User: The target is a DUF882 domain-containing protein.

Target sequence: MQRREFLKAMLIGCSSLGRPAVAQENRREPSVIWMSRGNEQYQFDIATQAGYLTAAYLLRDIRANRQGYPDIRLLKTVAWMQAWLALYGHHVRIDALSGLRTRETNQHTEKAAQNSCHLPDGQGVFRAIDFRTQTIPSDYLGKLAGLLKQGGVGIYQRNFIHIDTGAVIGHNGLPRIWTGA

Starting minibinder: MKRERLVAALKRYLRKLYGDDYEELILEERFLSDNIARFIYEDPDGDRYELLATWNDDLDEDDPNKILITVTQID

Structure prediction before any mutation:
Amino acid sequence: MQRREFLKAMLIGCSSLGRPAVAQENRREPSVIWMSRGNEQYQFDIATQAGYLTAAYLLRDIRANRQGYPDIRLLKTVAWMQAWLALYGHHVRIDALSGLRTRETNQHTEKAAQNSCHLPDGQGVFRAIDFRTQTIPSDYLGKLAGLLKQGGVGIYQRNFIHIDTGAVIGHNGLPRIWTGA
Amino acid sequence: MKRERLVAALKRYLRKLYGDDYEELILEERFLSDNIARFIYEDPDGDRYELLATWNDDLDEDDPNKILITVTQID
């Protein structure tokens, strides 16, 4: 079951980035993530089946105890941010706060949008993560994410950011970058 | 207690990914040091992985960040 869904998510994610899924030929592209959720932490390679499944586990809807399929482009964005910070001497763990939200969990989440990228699509793919790091403030993380132009970026005063792989430009013609409380 | 917690963390990981029959997948179990436990396992598709559970001596015993699990495909 999980193998078939992992392969499906791999094909969807790779096509959306416009690059072939030949990870060995692109071994300079970041694919290793160091991530926590709650009291668990893992280092894993999203180019491997076990690594992708580890990400799906960490980013599950904990309230509903449901796993979904993180968009591979979302995971690659996280890997790029972590690798970029490491290139400049900042070896930071991604402390994930939210990933998949079922509709029930989204309705119980304070200030959550009804059409959030945290919600799965018809294939079970979700496209958003909320996270922080212990040492890099959220406004710097948000500026870095904004430069990658992979989707929306929310910068929150509670010292975390939201990133997604939805539309880069909003209906108002401006980049989807916002601040929140 | 350290070694038991490292092994328990590796087993918990495998159970979450592969279910209750996870022990059938384990090919090797050993300690590389007092701070590092290693499993080698083969998934149902024949892919082989190294799992390392690493103990962080700089943190309190009850710190939730005490153990890091690193997953690397080796075959």

Advisor: All structures and binding changes here are computed predictions, not measurements.

User: I need a binder at least as good as the start. Does V71T clear that bar?

Advisor: No, it is predicted to fall far short. The binder's Val71, on strand 4, shares a backbone hydrogen bond with target Gln43. Threonine is similar in shape, yet the variant has no reliable placement, suggesting that a hydroxyl is unwelcome here.

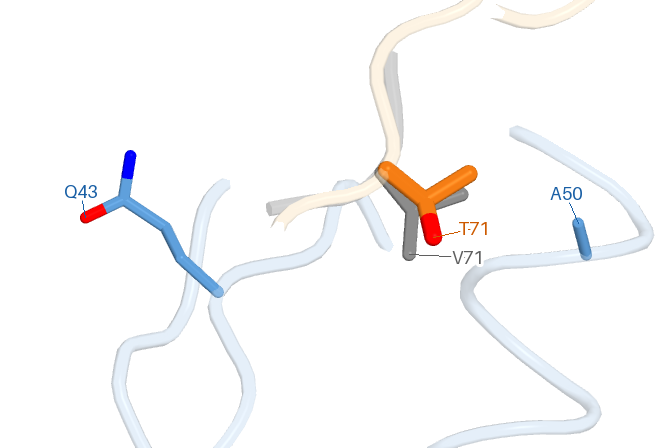
V71T overlaid on the earlier pose, with the old side chain gray, the new one orange, and target Gln43 and Ala50 blue. Throughout, dashed lines are the polar contacts of just the one model drawn; the text goes by what most predictions agree on, which may be fewer bonds.

User: Is L68Q something I'd regret ordering?

Advisor: Probably; predicted binding gets much worse. Leu68, on binder strand 4, rests against target Gln41 and Tyr42. With glutamine the docking becomes uncertain, perhaps because a polar amide replaces that hydrophobic packing poorly.

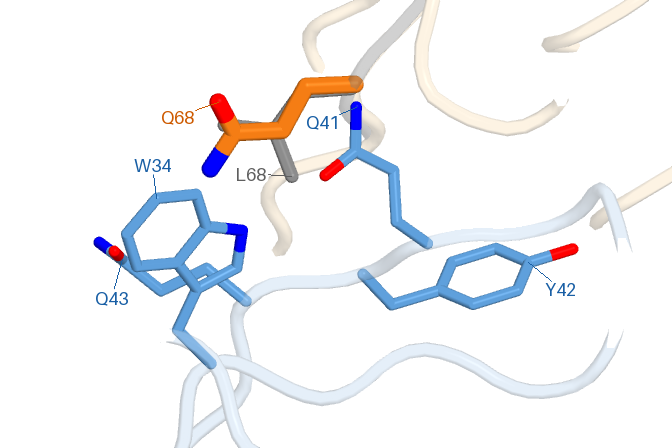
L68Q overlaid on the earlier pose, with target Trp34, Gln41, Tyr42 and Gln43.

User: Is the I67F variant a weaker or stronger partner?

Advisor: Much weaker, the prediction suggests. The binder's Ile67 hydrogen-bonds to target Gln41 through its backbone. Phenylalanine could make the same bond, so that contact doesn't explain why no convincing complex emerges.

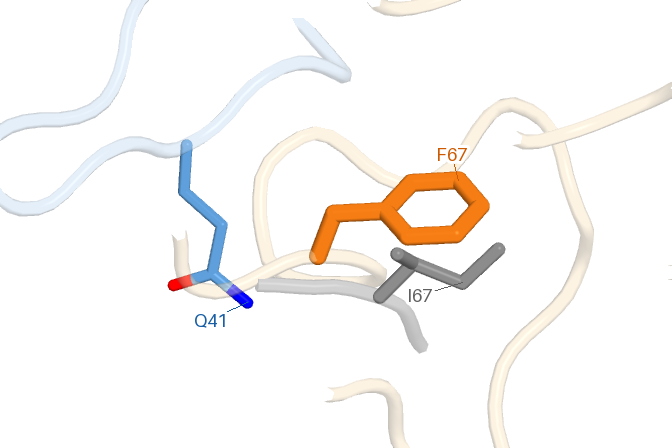
I67F overlaid on the earlier pose, with target Gln41.

User: Does I69F at least match the start?

Advisor: No, its modelled binding is far poorer. The binder's Ile69 pairs backbones with target Gln41 and Gln43 and leans on Tyr42. The variant finds no dependable fit; a bulky ring may crowd the paired strands.

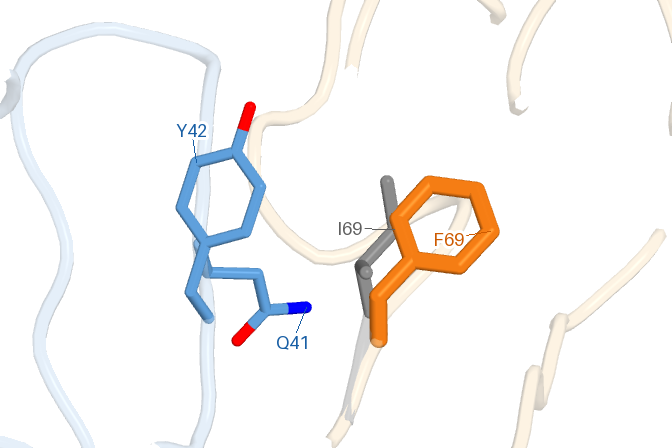
I69F overlaid on the earlier pose, with target Gln41 and Tyr42.

User: Would I regret L17H?

Advisor: Probably; expected binding drops sharply. Leu17, on binder helix 1, makes a hydrophobic contact with target Leu53. Histidine leaves the complex unresolved, possibly because a rigid, polar ring fits there less well.

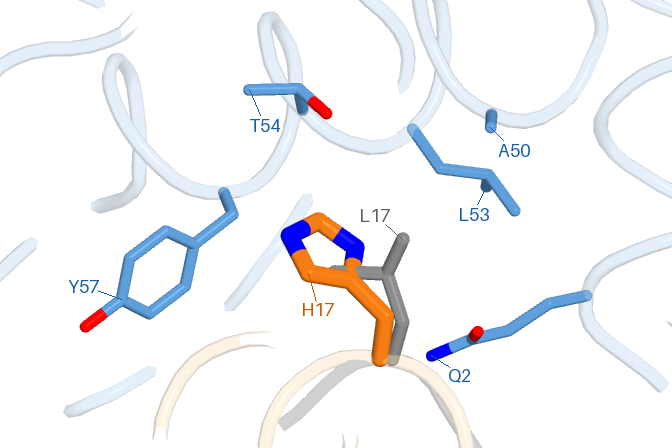
L17H overlaid on the earlier pose, with target Leu53, Thr54 and Tyr57.

User: Does Y41F make a weaker or stronger partner?

Advisor: Stronger, by prediction, so it becomes the current lead. Tyr41, on binder strand 2, only grazes target Ala50, and phenylalanine has no consistent contact with the target. The contacts don't explain why removing the hydroxyl helps.

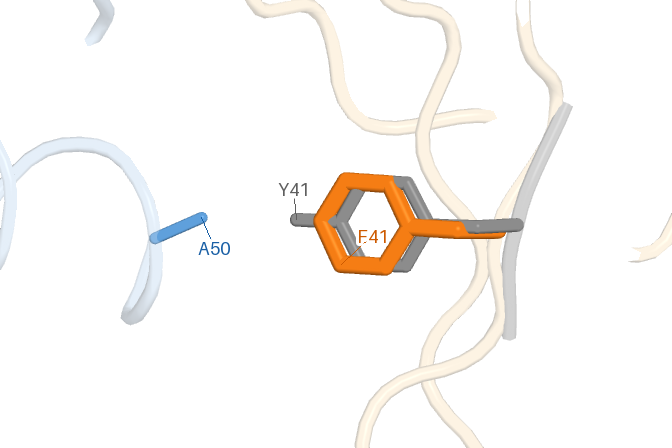
Y41F with target Ala50.

User: I need to match the current lead. Does adding Y49E manage that?

Advisor: No, it is predicted to fall well below. Tyr49, on binder strand 3, lies against target Thr48 and Ala50 and hydrogen-bonds to the Ala50 backbone. Glutamate gives no trustworthy arrangement, plausibly because it removes the ring and brings charge to an uncharged patch.

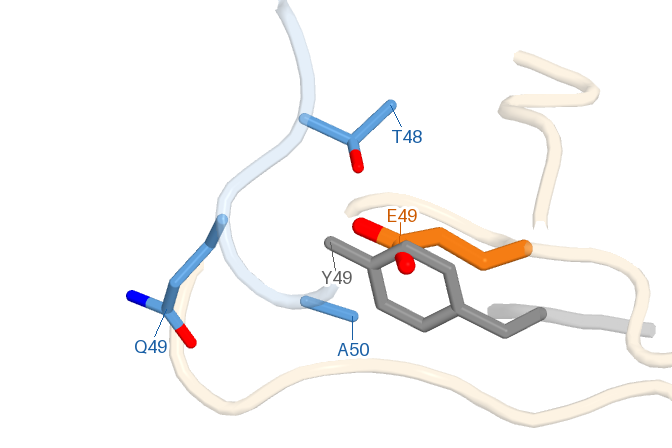
Y49E with target Thr48, Gln49 and Ala50.

User: Is Y13N a substitution I'd regret?

Advisor: Probably; computed binding is much worse. Tyr13, on binder helix 1, touches target Tyr42 and Thr54 and hydrogen-bonds to the latter. Asparagine is likely too short to bridge them, and the binder's position becomes uncertain.

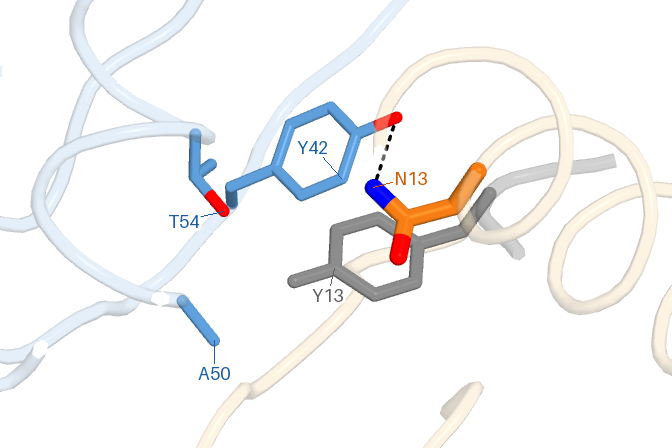
Y13N with target Tyr42, Ala50 and Thr54.

User: Is Q73D weaker or stronger?

Advisor: Far weaker, as modelled. Gln73, on binder strand 4, sits against target Thr48. Aspartate yields no clear binding mode, and its shorter reach or negative charge could be responsible.

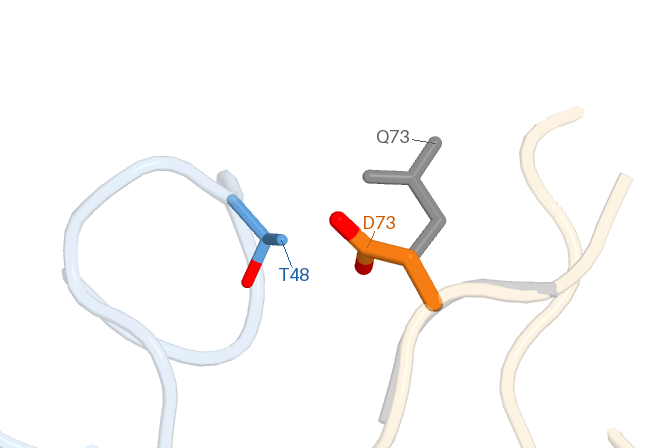
Q73D overlaid on the earlier pose, with target Thr48.

User: Does L17Y clear the bar set by the current lead?

Advisor: No, predicted binding misses it widely. In the current lead, Leu17 nestles against target Leu53 and Tyr57. Tyrosine, like histidine, leaves the docking in doubt, suggesting that this spot prefers an aliphatic side chain to a ring.

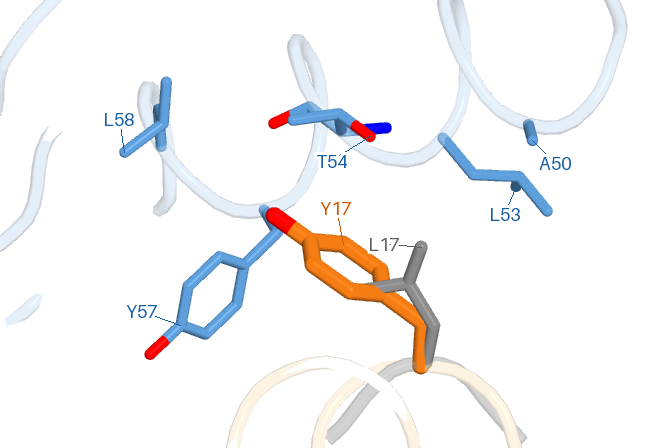
L17Y overlaid on the earlier pose, with target Leu53, Thr54, Tyr57 and Leu58.

User: Would I regret ordering E24K?

Advisor: No, it improves predicted binding and joins Y41F in the current lead. Neither glutamate nor lysine at this binder loop position keeps contact with the target. Elsewhere, binder Tyr49 gains a hydrogen bond to the backbone of target Gln49, so the charge reversal may act indirectly.

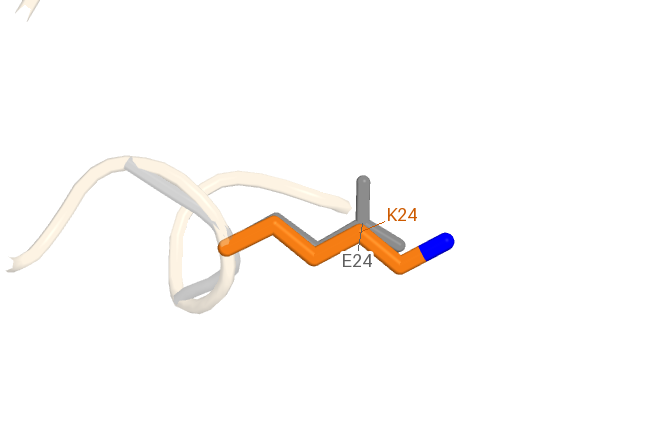
E24K with the old binder overlaid on the new pose and no target residue near enough to draw.

User: Is I67L a weaker or stronger partner?

Advisor: Much weaker, in the prediction. Leucine keeps the backbone hydrogen bond to target Gln41, but the binder shifts: its Tyr13, Leu17 and Tyr18 lose their packing against target Thr54, Tyr57 and Leu53, respectively. Since phenylalanine also fares badly, isoleucine's beta-branched shape, which suits strands, may help hold the binding face in register.

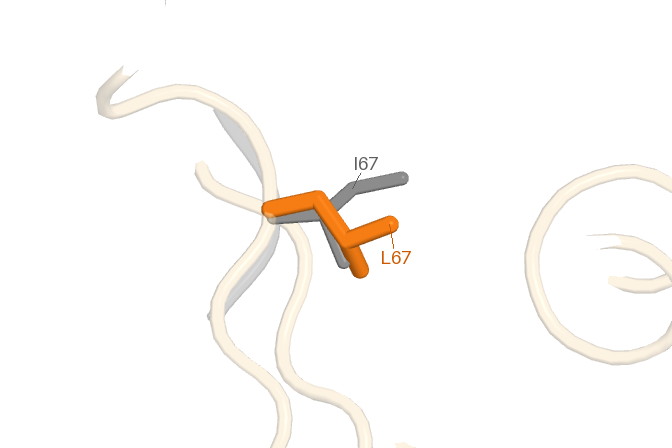
I67L with no target residue near enough to draw.

User: Is N65Y at least as good as the current lead?

Advisor: Yes, it is predicted to surpass it, and this step is carried forward. Asn65, in a binder loop, hydrogen-bonds to target Arg93 and, through its backbone, to Gln41. Tyrosine gives up the first bond but keeps the second, spreads across target Ser36, Asn39, Gln41 and Arg93, and hydrogen-bonds to the Gly38 backbone. Binder Val71 also gains contact with target Phe44.

That broader coverage apparently outweighs the losses: binder Tyr18 leaves target Leu53, and binder Tyr49 and Ile69 lose their bonds to the backbones of target Gln49 and Gln41, respectively.

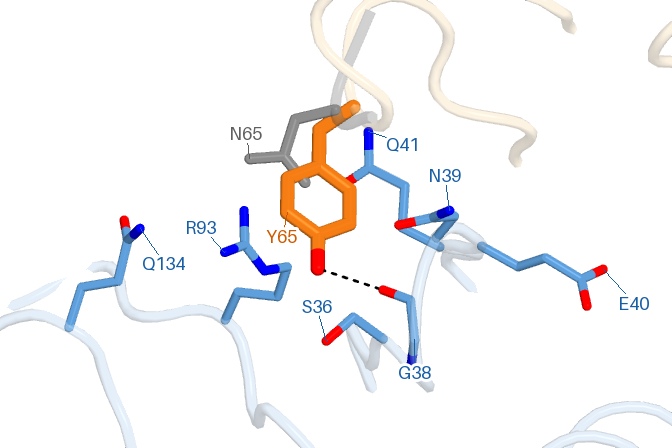
N65Y with target Ser36, Gly38, Asn39, Gln41 and Arg93.

User: Is Y49W something I'd regret?

Advisor: Probably; modelled binding falls steeply. The binder's Tyr49 fits against target Thr48 and Ala50, whereas tryptophan gives no credible complex. Taken with glutamate, this suggests that the site needs tyrosine's particular size, its hydroxyl, or both.

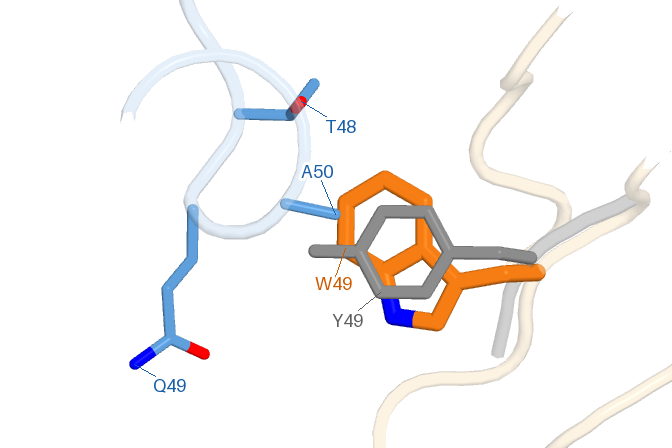
Y49W with target Thr48, Gln49 and Ala50.

User: Does P64F make the binder weaker or stronger?

Advisor: Far weaker, by prediction. Both residues touch target Asn39, but the binder's neighboring Tyr65 loses its packing against target Ser36 and Gln41 and its bond to Gly38. A new salt bridge from binder Arg12 to target Glu40 and a restored backbone bond from binder Ile69 to target Gln41 don't compensate. Proline's rigidity may keep the loop shaped to present Tyr65.

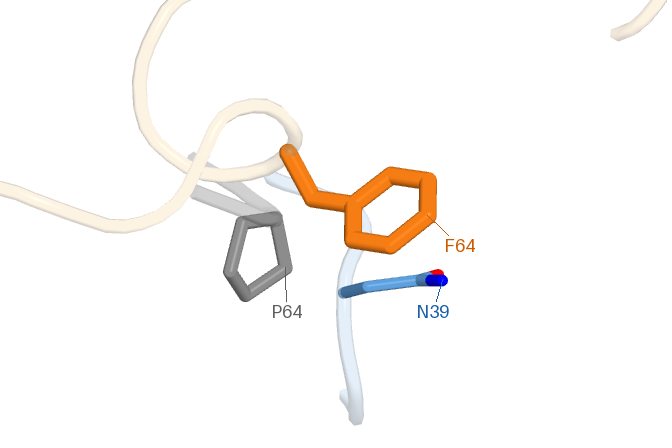
P64F with target Asn39, the old binder overlaid on the new pose.

User: Does Y65Q hold up against the current lead?

Advisor: No, expected binding falls far short. Glutamine hydrogen-bonds to target Gly38, Gln41 and Arg93, and binder Ile69 regains its bond to target Gln41. However, the ring's packing disappears, and binder Val71 leaves target Phe44. With both asparagine and glutamine trailing tyrosine, surface coverage seems to matter more here than hydrogen bonds alone.

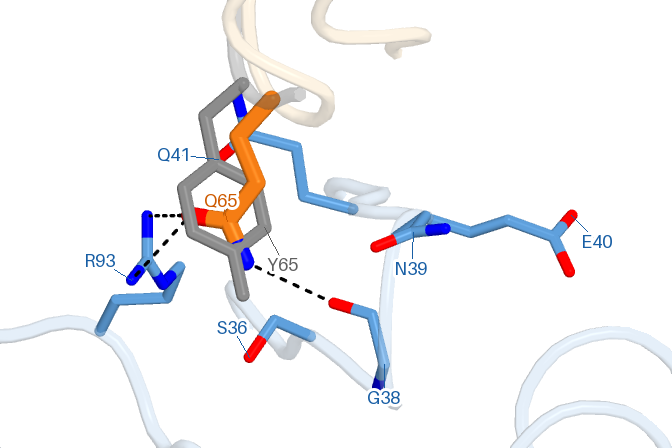
Y65Q with target Ser36, Gly38, Asn39, Gln41 and Arg93.

User: Which design comes out best overall?

Advisor: Y41F/E24K/N65Y, which is predicted to bind far better than the start and has a confidently modelled interface.

Its sequence: MKRERLVAALKRYLRKLYGDDYEKLILEERFLSDNIARFIFEDPDGDRYELLATWNDDLDEDDPYKILITVTQID

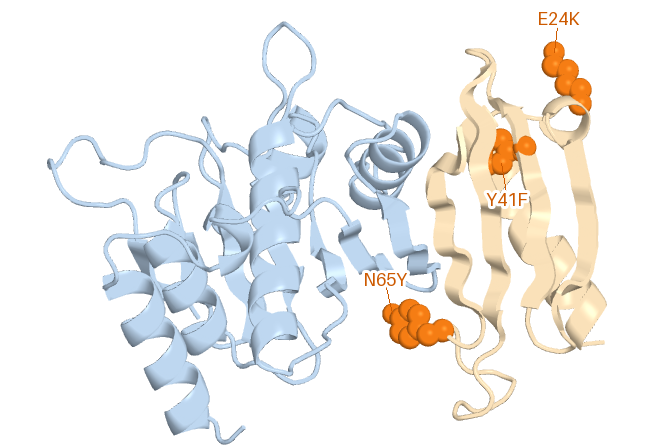
The final complex, with the target pale blue, the binder pale orange and the Y41F/E24K/N65Y side chains as orange spheres.

User: What does this target want from a binder?

Advisor: The predictions favor a binder strand running along target Gln41 to Phe44, with aliphatic side chains of specific shape: Ile67, Leu68, Ile69 and Val71. On the binder's helix, they favor aromatic Tyr13 against target Tyr42 and Thr54, and aliphatic Leu17 against target Leu53 and Tyr57. The patch at target Thr48 and Ala50 prefers the binder's uncharged Tyr49 and Gln73. In the binder's loop, rigid Pro64 beside aromatic Tyr65 suits the surface around target Asn39 and Arg93. Binder Phe41 and Lys24 are also favored, without lasting target contacts.

The predictions argue against polar replacements at binder positions 68 and 71, acids at 49 and 73, and small amides at 13 and 65. Extra bulk is no general remedy: rings at 17, 64, 67 and 69 and tryptophan at 49 all fare badly, and even exchanging Ile67 for its isomer leucine is costly.